Target, a DUF4286 domain-containing protein: MFLYNVTTIVEDAAAERWLKWMEEVHIPQVMGTGKFVSHRLLRVLDSPNEGVTYCAQYVAAQMADYLDYQEKFAPALQADVNKHFENQFVAFRTLMEYID

Starting antibody Fv, heavy and light variable domains: VH: QVQLQQSGPRLVRPSQTLSLTCAISGDSVSITSGIWSWIRQSPSRGLEWLGRTNYRNRWYNYYAVSVKSRITVNPDTSRNQFTLQLNSVTPEDTALYYCARIGGRIRLRYFLQYWGQGTLVTVSS VL: QSALTQPASVSGSPGQSITISCTGTSSDVGILEPLSWYQQHPDKAPKVLLYDVKKPPSGVSSRFSGSKSGNTASLTISGLQAEDQADYHCSSFIAFATMVFGGGTKLTVL

Folding the sequences together gives this model.
Amino acid sequence: MFLYNVTTIVEDAAAERWLKWMEEVHIPQVMGTGKFVSHRLLRVLDSPNEGVTYCAQYVAAQMADYLDYQEKFAPALQADVNKHFENQFVAFRTLMEYID
Amino acid sequence: QVQLQQSGPRLVRPSQTLSLTCAISGDSVSITSGIWSWIRQSPSRGLEWLGRTNYRNRWYNYYAVSVKSRITVNPDTSRNQFTLQLNSVTPEDTALYYCARIGGRIRLRYFLQYWGQGTLVTVSS
Amino acid sequence: QSALTQPASVSGSPGQSITISCTGTSSDVGILEPLSWYQQHPDKAPKVLLYDVKKPPSGVSSRFSGSKSGNTASLTISGLQAEDQADYHCSSFIAFATMVFGGGTKLTVL
């Protein structure tokens, strides 16, 4: 199984609105693609960076599901984040494989 | 406007410590209000990020894995400057060294907007 | 090995458009962000051209544009001019605070 981790640093003034939008709109849209079997939303403590740092984590059963997500769905979904929050966040993405 | 002025020796012998200073100036610019980095450039490796320092509720430092055992980046708030210290240098550390600041629309835009003038450091006996 | 791969060189004639690619490693499968482009003339420090893939800072010509598709970002220079002859570097923020540069691309204007 694979973990798609999106770490996002959000401007303090936008953080509450971003979190609500993530929970109510964006995460349901990502999960609605059918490419991920579970998700988790976390806040990073003791971040060295200004703003509020979150991790949105999505579990894909197979690499093919992740690759299909990236090819077919990610561009539109990432564009929608920018449409609502342009210049108010920065994101770092990491793909990981479960060892256990 | 932010200006970065570098200083330090240009010749260092192998096994010694390379030490460079980056002085920060400009309108209302404080070392506690930015992310300050060291980068080096050589023909064989191109541009190489070495590390950074920044203040939030305490000082944070991050270093490139390739130099992590030998590098220290030290802020100096009283002089509004930060230093690079690279221990146990070899000829492979010969490079053009830059200091730089992450800029843009503040902390949420991660690119190197302001660069020092560069210091060519030669490591040879 | 660099986590970002660029062609070693590209060339073009005045007035043409050229594209320089920057490709992430397979371990990052389609994601390198944030991504920036720098121009560097001989004996000068790099100067940022684009950040967040395609956004120019103030004072950068609209002849420079950026895009990203999958694991590859592209810098396009339209209307090539002699002063565009320089080295071009891409960079990304990988993991929480780690920055990486591509190997650089030398642009020759013929």
């Amino acid at each position: 199984m694979f973990l798609y981790n999106v770490t996002t640093i959000v401007e303090d003034a936008a953080a509450e609105r971003w979190l609500k939008w993530m929970e109510e709109v964006h995460i349901p849209q990502v999960m609605g693609t059918g490419k991920f079997v579970s998700h988790r939303l976390l806040r990073v403590l003791d971040s060295p960076n200004e703003g509020v740092t979150y991790c949105a984590q999505y579990v894909a059963a197979q690499m093919a599901d992740y690759l299909d997500y990236q090819e077919k769905f990610a561009p539109a979904l990432q564009a929608d984040v920018n449409k609502h929050f342009e210049n108010q966040f920065v994101a770092f993405r990491t793909l990981m494989e479960y060892i256990d | 406007q932010v200006q970065l002025q570098q200083s330090g020796p240009r010749l260092v012998r192998p096994s010694q410590t390379l030490s460079l200073t980056c002085a920060i100036s400009g309108d209302s610019v404080s070392i506690t209000s930015g992310i300050w980095s060291w980068i080096r450039q050589s023909p064989s490796r191109g541009l190489e990020w070495l590390g950074r320092t920044n203040y939030r509720n305490r000082w944070y430092n991050y270093y490139a894995v390739s130099v992590k055992s030998r590098i220290t980046v030290n802020p100096d708030t009283s002089r509004n400057q930060f230093t690079l210290q690279l221990n146990s240098v070899t000829p492979e550390d010969t490079a053009l060294y830059y200091c730089a600041r992450i800029g843009g629309r503040i902390r949420l835009r991660y690119f190197l907007q302001y660069w020092g003038q560069g210091t060519l450091v030669t490591v040879s006996s | 090995q660099s986590a970002l791969t660029q062609p070693a060189s590209v060339s073009g004639s005045p007035g043409q458009s050229i594209t320089i690619s920057c490709t992430g490693t397979s371990s990052d499968v389609g994601i390198l962000e944030p991504l920036s482009w720098y121009q560097q003339h001989p004996d000068k420090a790099p100067k940022v051209l684009l950040y967040d893939v395609k956004k120019p800072p103030s004072g950068v010509s609209s002849r420079f544009s950026g895009s990203k598709s999958g694991n590859t970002a592209s810098l396009t220079i339209s209307g090539l001019q002699a002063e565009d002859q320089a080295d071009y570097h891409c960079s990304s923020f990988i993991a929480f605070a780690t920055m990486v540069f591509g190997g650089g691309t030398k642009l020759t204007v013929l």

The site combines a target loop, Asp46 to Gly51, with neighbouring strands that carry Ile9 and Phe89 to Leu95. Antibody residues are always marked heavy or light, and all others belong to the target. Numbering runs sequentially along each chain rather than following an antibody scheme. Every structure and outcome here comes from computation, not from measurement. Each design is compared with the parent sequence, the best so far, and its changes carry forward only if it improves on that parent.

What happens when light lysine 55 goes to leucine and light phenylalanine 93 to methionine?

Prediction: Modelled binding stays about level. Light Leu55 gives up the lysine's hydrogen bond to Asn87, while light Met93 rests against Phe92 as the phenylalanine did. Heavy Tyr110 also loses its hydrogen bond to Asn49. The contacts do not explain why these losses cost so little.

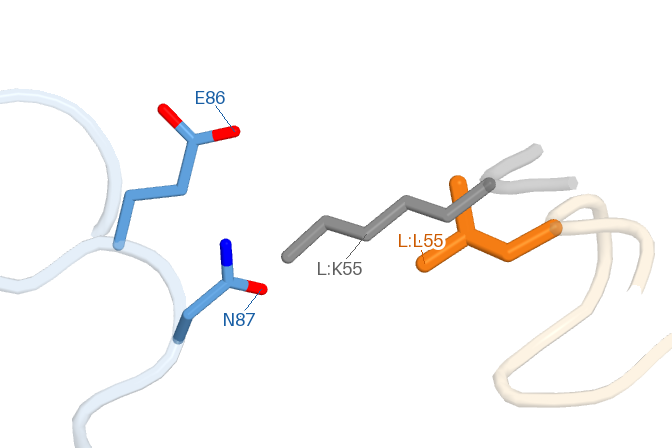
Light lysine 55 to leucine beside Glu86 and Asn87, with the old side chain gray, the new one orange and target residues blue. These views use one predicted model apiece and draw its polar contacts as dashes; some don't hold up in repeat predictions, and the text doesn't count them.

What does changing heavy arginine 107 to lysine do?

Prediction: The modelled interaction is essentially unchanged. In CDR-H3, heavy Arg107 lies against Glu50, whereas the lysine only grazes Asn87. That contact with Glu50 appears dispensable.

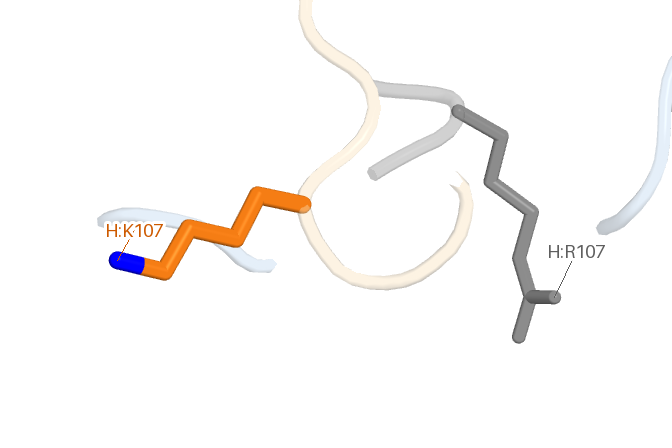
Heavy arginine 107 to lysine, with the old binder laid onto the new pose.

How does a design with heavy arginine 56 to lysine and light alanine 95 to asparagine fare?

Prediction: The pair is predicted to boost binding, and both changes enter the parent sequence. Heavy Lys56, in CDR-H2, keeps the hydrogen bonds to the backbone of Ser47, Asn49 and Gly51, and its close contact spreads from Asn49 to Pro48 and Glu50. Light residue 95 only brushes Phe92 in either form. Elsewhere, light Glu33 gains a backbone hydrogen bond with Arg93, while heavy Leu108 leaves Val10 and light Pro34 leaves Val90. Lysine may fit the loop more snugly, but neither change is tested alone.

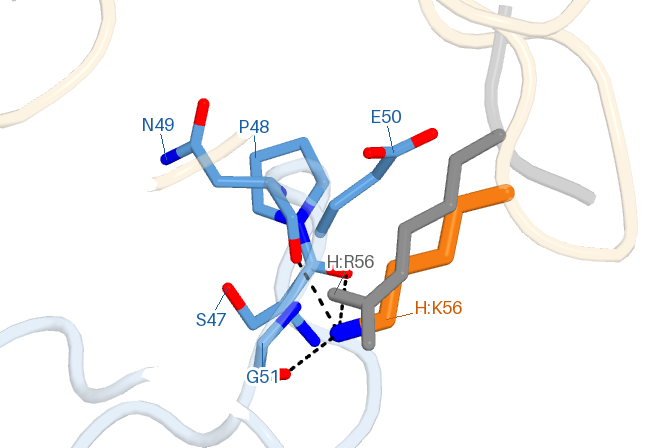
Heavy arginine 56 to lysine at the target loop from Ser47 to Gly51.

What follows from heavy tyrosine 110 to arginine together with light glutamate 33 to phenylalanine?

Prediction: The modelled interaction gets far weaker, and the antibody can no longer be placed reliably. In the parent, heavy Tyr110 covers Ile9, Val90 and Phe92 and hydrogen bonds to Asn49, while light Glu33 forms a salt bridge with Arg93. Putting a charge on a hydrophobic patch and removing a charge partner could each be harmful.

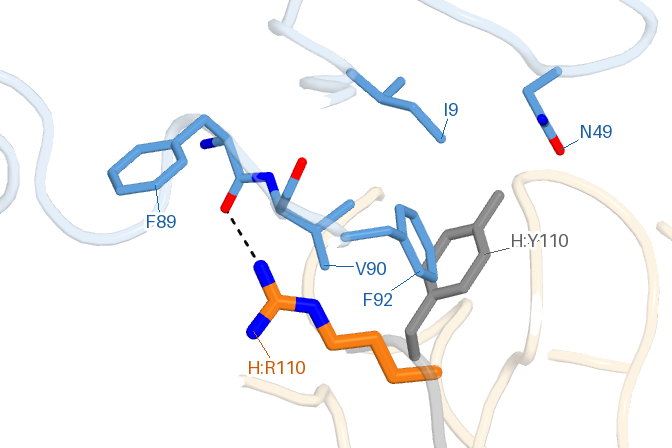
Heavy tyrosine 110 to arginine, shown with Ile9, Asn49, Val90 and Phe92.

What about light proline 34 to histidine?

Prediction: This change is predicted to boost binding and is carried forward. Light His34, in CDR-L1, retains the proline's contact with Phe92 and adds a hydrogen bond to the backbone of Ala91. Proline's side chain cannot make such a bond, which plausibly explains the gain. Light Val29 also settles against Thr94 and Leu95, although the light chain loses some contact with Arg93 and heavy Tyr110 leaves Ile9.

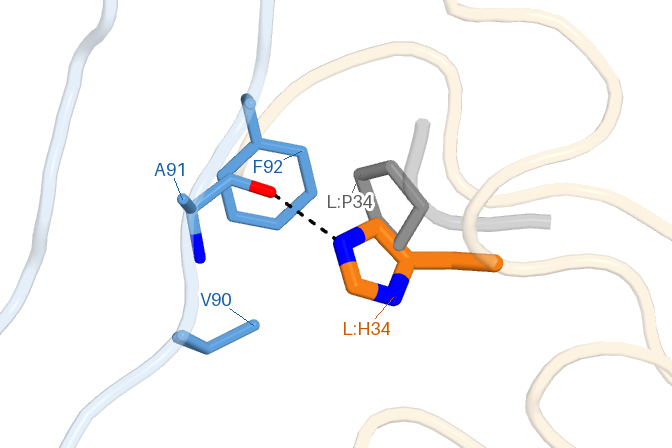
Light proline 34 to histidine beside Val90, Ala91 and Phe92.

How does the interface respond to light glutamate 33 to valine?

Prediction: The modelled interaction gets weaker. The salt bridge to Arg93 disappears, and the short, nonpolar valine makes only glancing contact with Ala91 and Arg93. A new contact between light His34 and Val90 does not compensate, suggesting that the charge pairing matters.

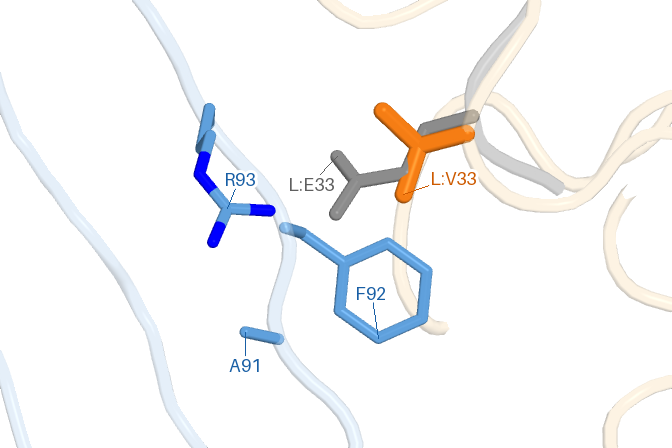
Light glutamate 33 to valine near Ala91, Phe92 and Arg93.

What comes of heavy asparagine 54 to tyrosine with heavy lysine 56 to serine?

Prediction: Together they are predicted to diminish binding greatly, leaving no dependable model of the complex. The parent's heavy Asn54 bonds to the backbone of Pro48, and its heavy Lys56 to the backbone on either side. Serine is probably too short to replace the lysine and tyrosine may crowd the loop, but their effects cannot be separated.

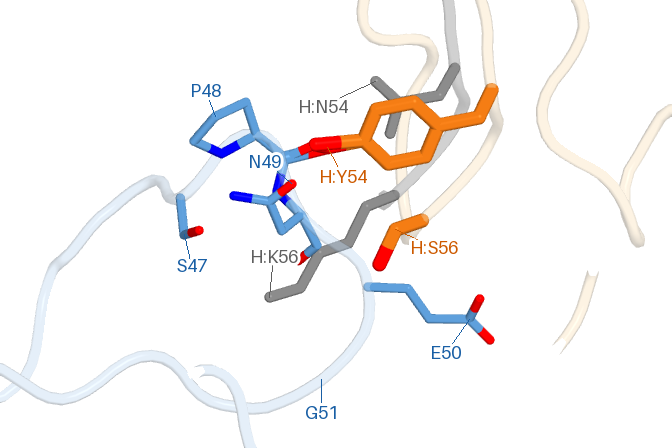
Heavy lysine 56 to serine and heavy asparagine 54 to tyrosine, shown with Ser47 through Gly51.

What is the effect of heavy arginine 109 to leucine?

Prediction: Computed binding holds steady. The arginine's hydrogen bond to Asn87 is lost, and leucine finds no lasting partner. Heavy Arg52 also loses its bond to Asn49, so neither bond seems essential in this parent.

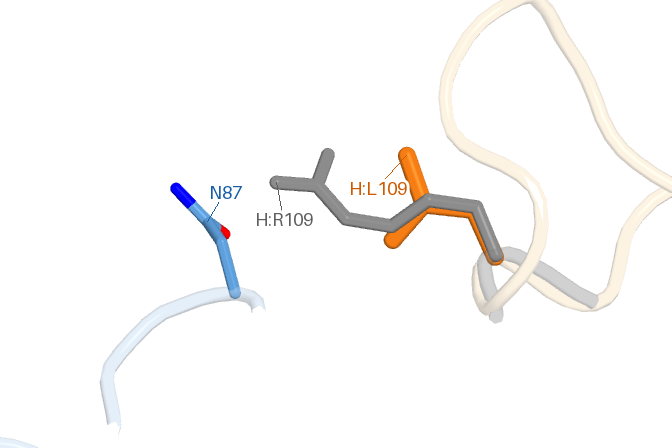
Heavy arginine 109 to leucine near Asn87.

What if heavy asparagine 54 and light asparagine 95 both change to aspartate?

Prediction: The modelled interaction becomes much weaker. Heavy Asp54 loses the hydrogen bond to the Pro48 backbone, while light Asp95, like the asparagine, hardly reaches Phe92. Contacts gained elsewhere do not rescue the design. Charged aspartate lacks asparagine's hydrogen bond donor and may be repelled by a loop holding Asp46 and Glu50. That points to the heavy change, without clearing the light one.

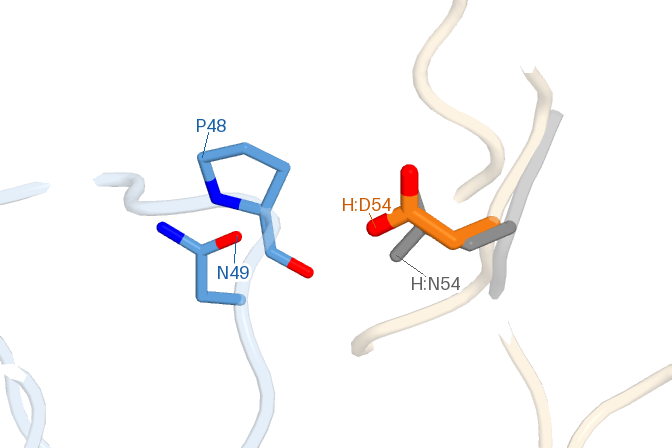
Heavy asparagine 54 to aspartate beside Pro48 and Asn49.

Where does heavy arginine 107 to tyrosine lead?

Prediction: Little difference in binding is expected. In the current parent the arginine forms a salt bridge with Glu50, and the tyrosine instead leans against Glu11 and Glu50. Heavy Ile106 meets Asn49, and heavy Leu108 trades Ile9, Phe89 and Val90 for Asn87. CDR-H3 seems able to rearrange with little net effect.

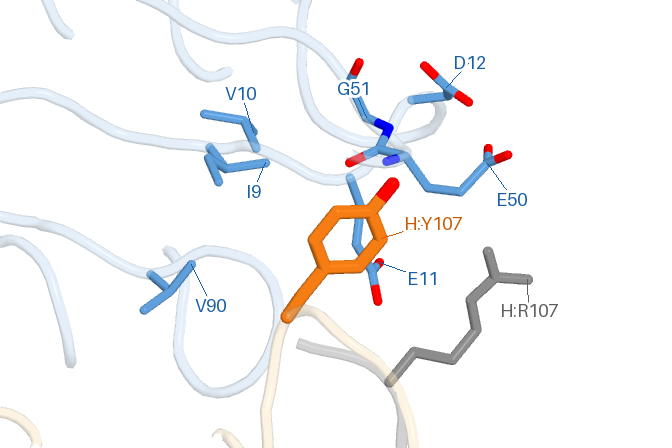
Heavy arginine 107 to tyrosine near Glu11 and Glu50, with the old binder laid onto the new pose.

What does light phenylalanine 96 to proline do?

Prediction: The modelled interaction gets stronger, and proline joins the parent sequence. This CDR-L3 position keeps its contacts with Asn49 and Phe92 and exchanges Pro48 for Ile9. The gain comes even though heavy Arg52 and heavy Tyr110 lose their hydrogen bonds to Asn49. A compact ring may fit better between the target's loop and strands, or may stiffen CDR-L3 in a useful shape.

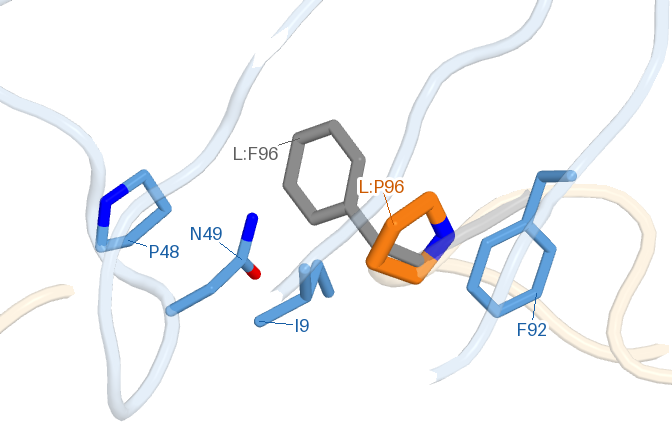
Light phenylalanine 96 to proline among Ile9, Pro48, Asn49 and Phe92.

How do heavy leucine 108 to valine and light glutamate 33 to aspartate work out together?

Prediction: They are predicted to diminish binding. Heavy Val108 keeps Glu11, Phe89 and Val90 and picks up Gln88, but no longer reaches Ile9 or Val10. Light Asp33 preserves the salt bridge with Arg93, and heavy Arg52 regains its bond to Asn49. Both side chains are shorter, so the cost could lie in reduced hydrophobic coverage, poorer salt bridge geometry, or both.

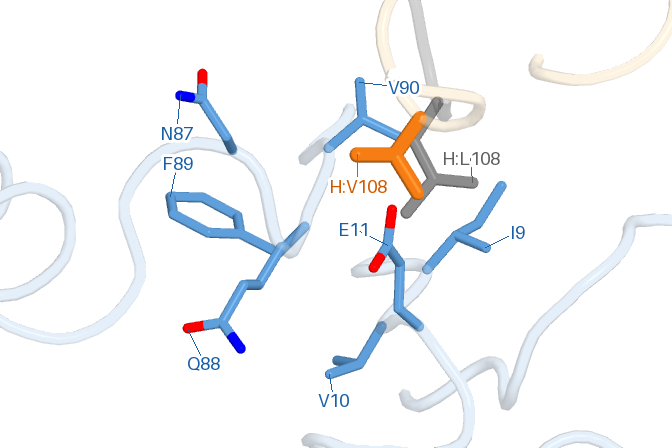
Heavy leucine 108 to valine, shown with Ile9 to Glu11 and Asn87 to Val90.

And a design with heavy arginine 107 to alanine and light alanine 97 to tyrosine?

Prediction: A stronger modelled interaction makes this the new parent sequence. Heavy Arg107 by now only skims Glu11, so alanine gives up little. Light Ala97 has no regular partner, whereas the larger tyrosine reaches Pro48 and Asn49. Around the same loop, heavy Arg52 bonds to Asn49, heavy Lys56 adds a bond to Ser47, and heavy Tyr60 closes against Asp46. Aromatic rings often sit well against proline, making the tyrosine a plausible contributor, though it is not tested alone.

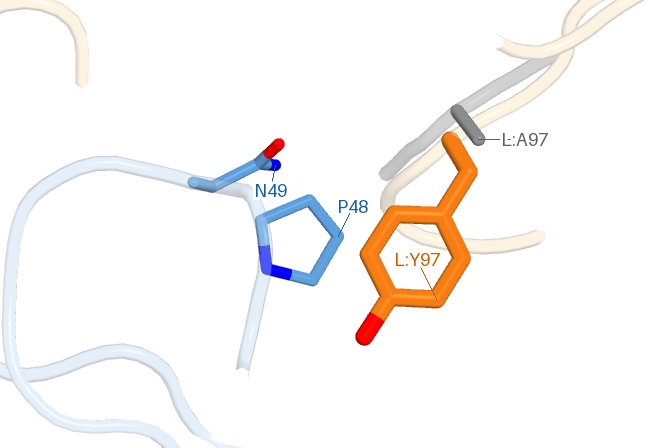
Light alanine 97 to tyrosine beside Pro48 and Asn49.

What happens with light proline 96 to tyrosine?

Prediction: The change is predicted to diminish binding. Tyrosine retains the contacts with Ile9 and Phe92 and the bond from its own backbone to Asn49, and it adds Thr7 and Pro48. Heavy Arg105 even gains a salt bridge with Glu11. However, heavy Lys56 loses its Pro48 contact and a bond to Ser47, and heavy Leu108 leaves Phe89. Since phenylalanine also trails proline, a large ring here may fit less well despite touching more.

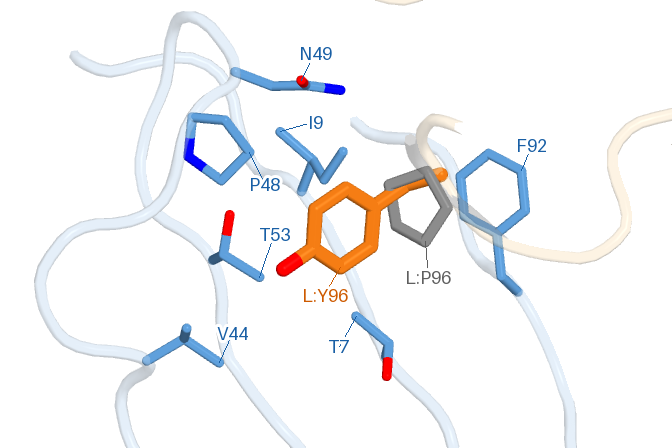
Light proline 96 to tyrosine among Thr7, Ile9, Pro48, Asn49 and Phe92.

What results from heavy isoleucine 31 to serine, heavy isoleucine 35 to valine and heavy leucine 108 to histidine?

Prediction: The combination is predicted to boost binding, and all three changes are kept. Neither new CDR-H1 residue holds a contact with the target, and of the old ones only heavy Ile35 grazes Asn49. Heavy His108 swaps the leucine's contacts with Glu11 and Gln88 to Val90 for a hydrogen bond to Asn87. Meanwhile heavy Ile106 comes to lie against Ile9, Glu11 and Glu50. This rearrangement may underlie the gain, but no single change can be credited.

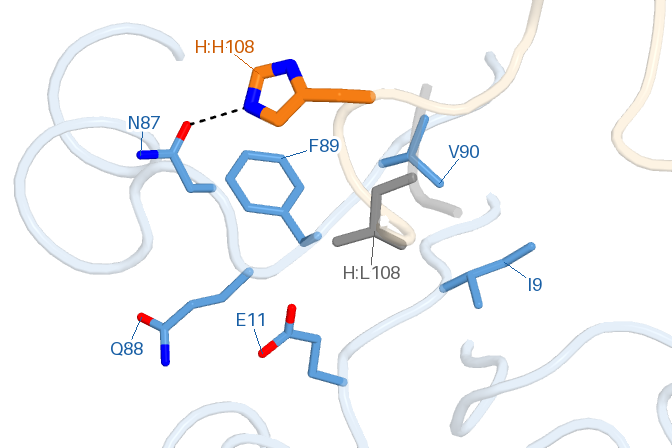
Heavy leucine 108 to histidine near Ile9, Glu11 and Asn87 to Val90.

How does heavy asparagine 54 to aspartate fare alongside light proline 96 to histidine?

Prediction: Modelled binding weakens sharply. Heavy Asp54 again loses the bond to the Pro48 backbone. Light His96 still meets Ile9 and Phe92, but its backbone no longer bonds to Asn49. Light Tyr97 also leaves Asn49, and heavy His108 loses its bond to Asn87. Both designs containing heavy Asp54 fall far behind, which casts suspicion on it, although each carries another change.

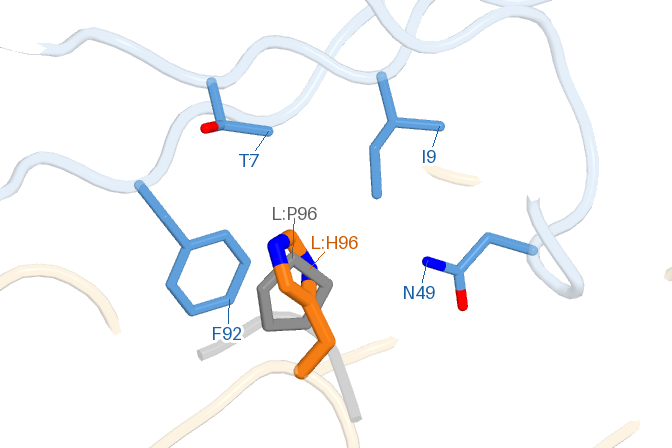
Light proline 96 to histidine among Thr7, Ile9, Asn49 and Phe92.

What about heavy lysine 56 to arginine with heavy tyrosine 60 to histidine?

Prediction: The modelled interaction is about as strong as before. Heavy Arg56 maintains the bonds to the loop backbone, dropping the extra bond to Ser47 and adding contact with Pro48. Heavy His60 stays against Pro48 but loses the tyrosine's hydrogen bond and contact with Asp46. Either long, positive side chain seems workable at heavy position 56.

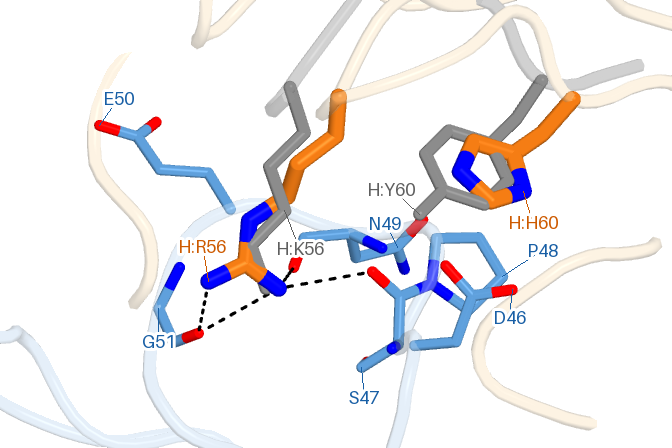
Heavy lysine 56 to arginine and heavy tyrosine 60 to histidine along Asp46 to Gly51.

What is the effect of heavy isoleucine 106 to alanine?

Prediction: The modelled interaction gets weaker. Isoleucine spans Ile9, Glu11, Glu50 and Phe89, while alanine meets only Asn49. Neighbouring residues find new contacts with Glu11 and Val90, but heavy Ala107 and heavy His108 let go of Asn87, and heavy Arg109 loses a salt bridge with Glu50. The larger hydrophobic side chain probably anchors this arrangement of CDR-H3.

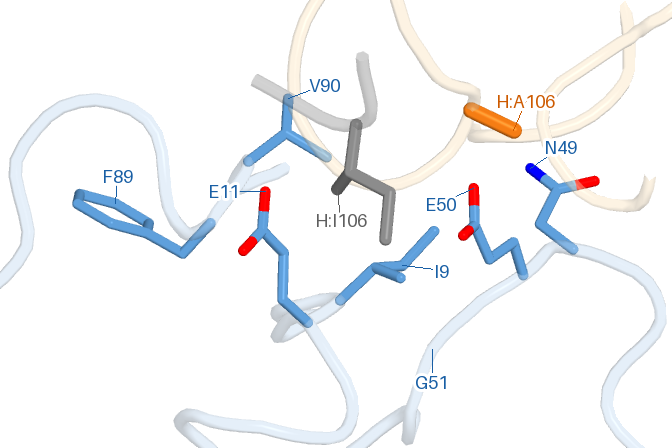
Heavy isoleucine 106 to alanine among Ile9, Glu11, Asn49, Glu50 and Phe89.

Which design comes out best overall?

It is the one that introduces heavy Ser31, Val35 and His108, and it inherits heavy Lys56 and Ala107 along with light His34, Asn95, Pro96 and Tyr97. Its interface is modelled with confidence, and its predicted binding is far stronger than that of the starting antibody.

Its sequence: VH: QVQLQQSGPRLVRPSQTLSLTCAISGDSVSSTSGVWSWIRQSPSRGLEWLGRTNYKNRWYNYYAVSVKSRITVNPDTSRNQFTLQLNSVTPEDTALYYCARIGGRIAHRYFLQYWGQGTLVTVSS VL: QSALTQPASVSGSPGQSITISCTGTSSDVGILEHLSWYQQHPDKAPKVLLYDVKKPPSGVSSRFSGSKSGNTASLTISGLQAEDQADYHCSSFINPYTMVFGGGTKLTVL

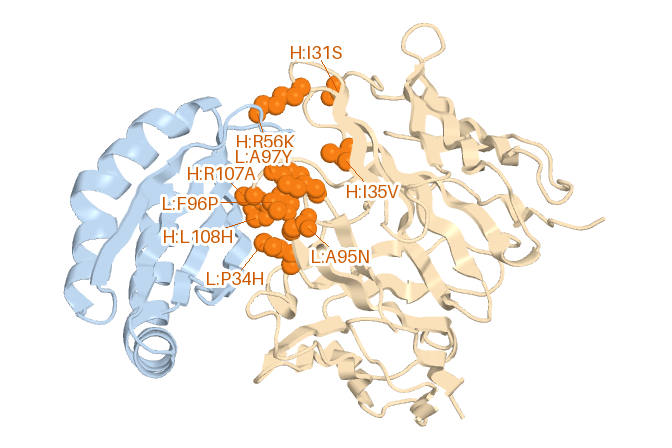
The whole final complex, with the target pale blue, the binder pale orange and side chains that differ from the start as orange spheres.

What does this target want from a binder?

At the acidic loop from Asp46 to Gly51, the predictions favor hydrogen bond donors aimed at the backbone: a neutral amide at heavy 54 and a long, positive side chain at heavy 56. Heavy Arg52 bonds to Asn49 and heavy Arg58 pairs with Asp46, though neither is varied. Heavy Tyr60, heavy Tyr62 and light Tyr97 surround Pro48 with aromatic rings.

Along the strands, they favor hydrophobic cover with well-placed polar partners: heavy Ile106 against Ile9 and Phe89, heavy Tyr110 over Val90 and Phe92, and compact light Pro96 against Ile9 and Phe92. Light His34 bonds to the Ala91 backbone, and light Glu33 pairs with Arg93. Heavy 107 accepts varied side chains.

The single changes argue against valine at light 33, a large aromatic ring at light 96, and trimming heavy 106 to alanine. The largest predicted losses all come from paired changes, so blame is less certain, but they advise against aspartate or tyrosine at heavy 54, serine at heavy 56 and arginine at heavy 110.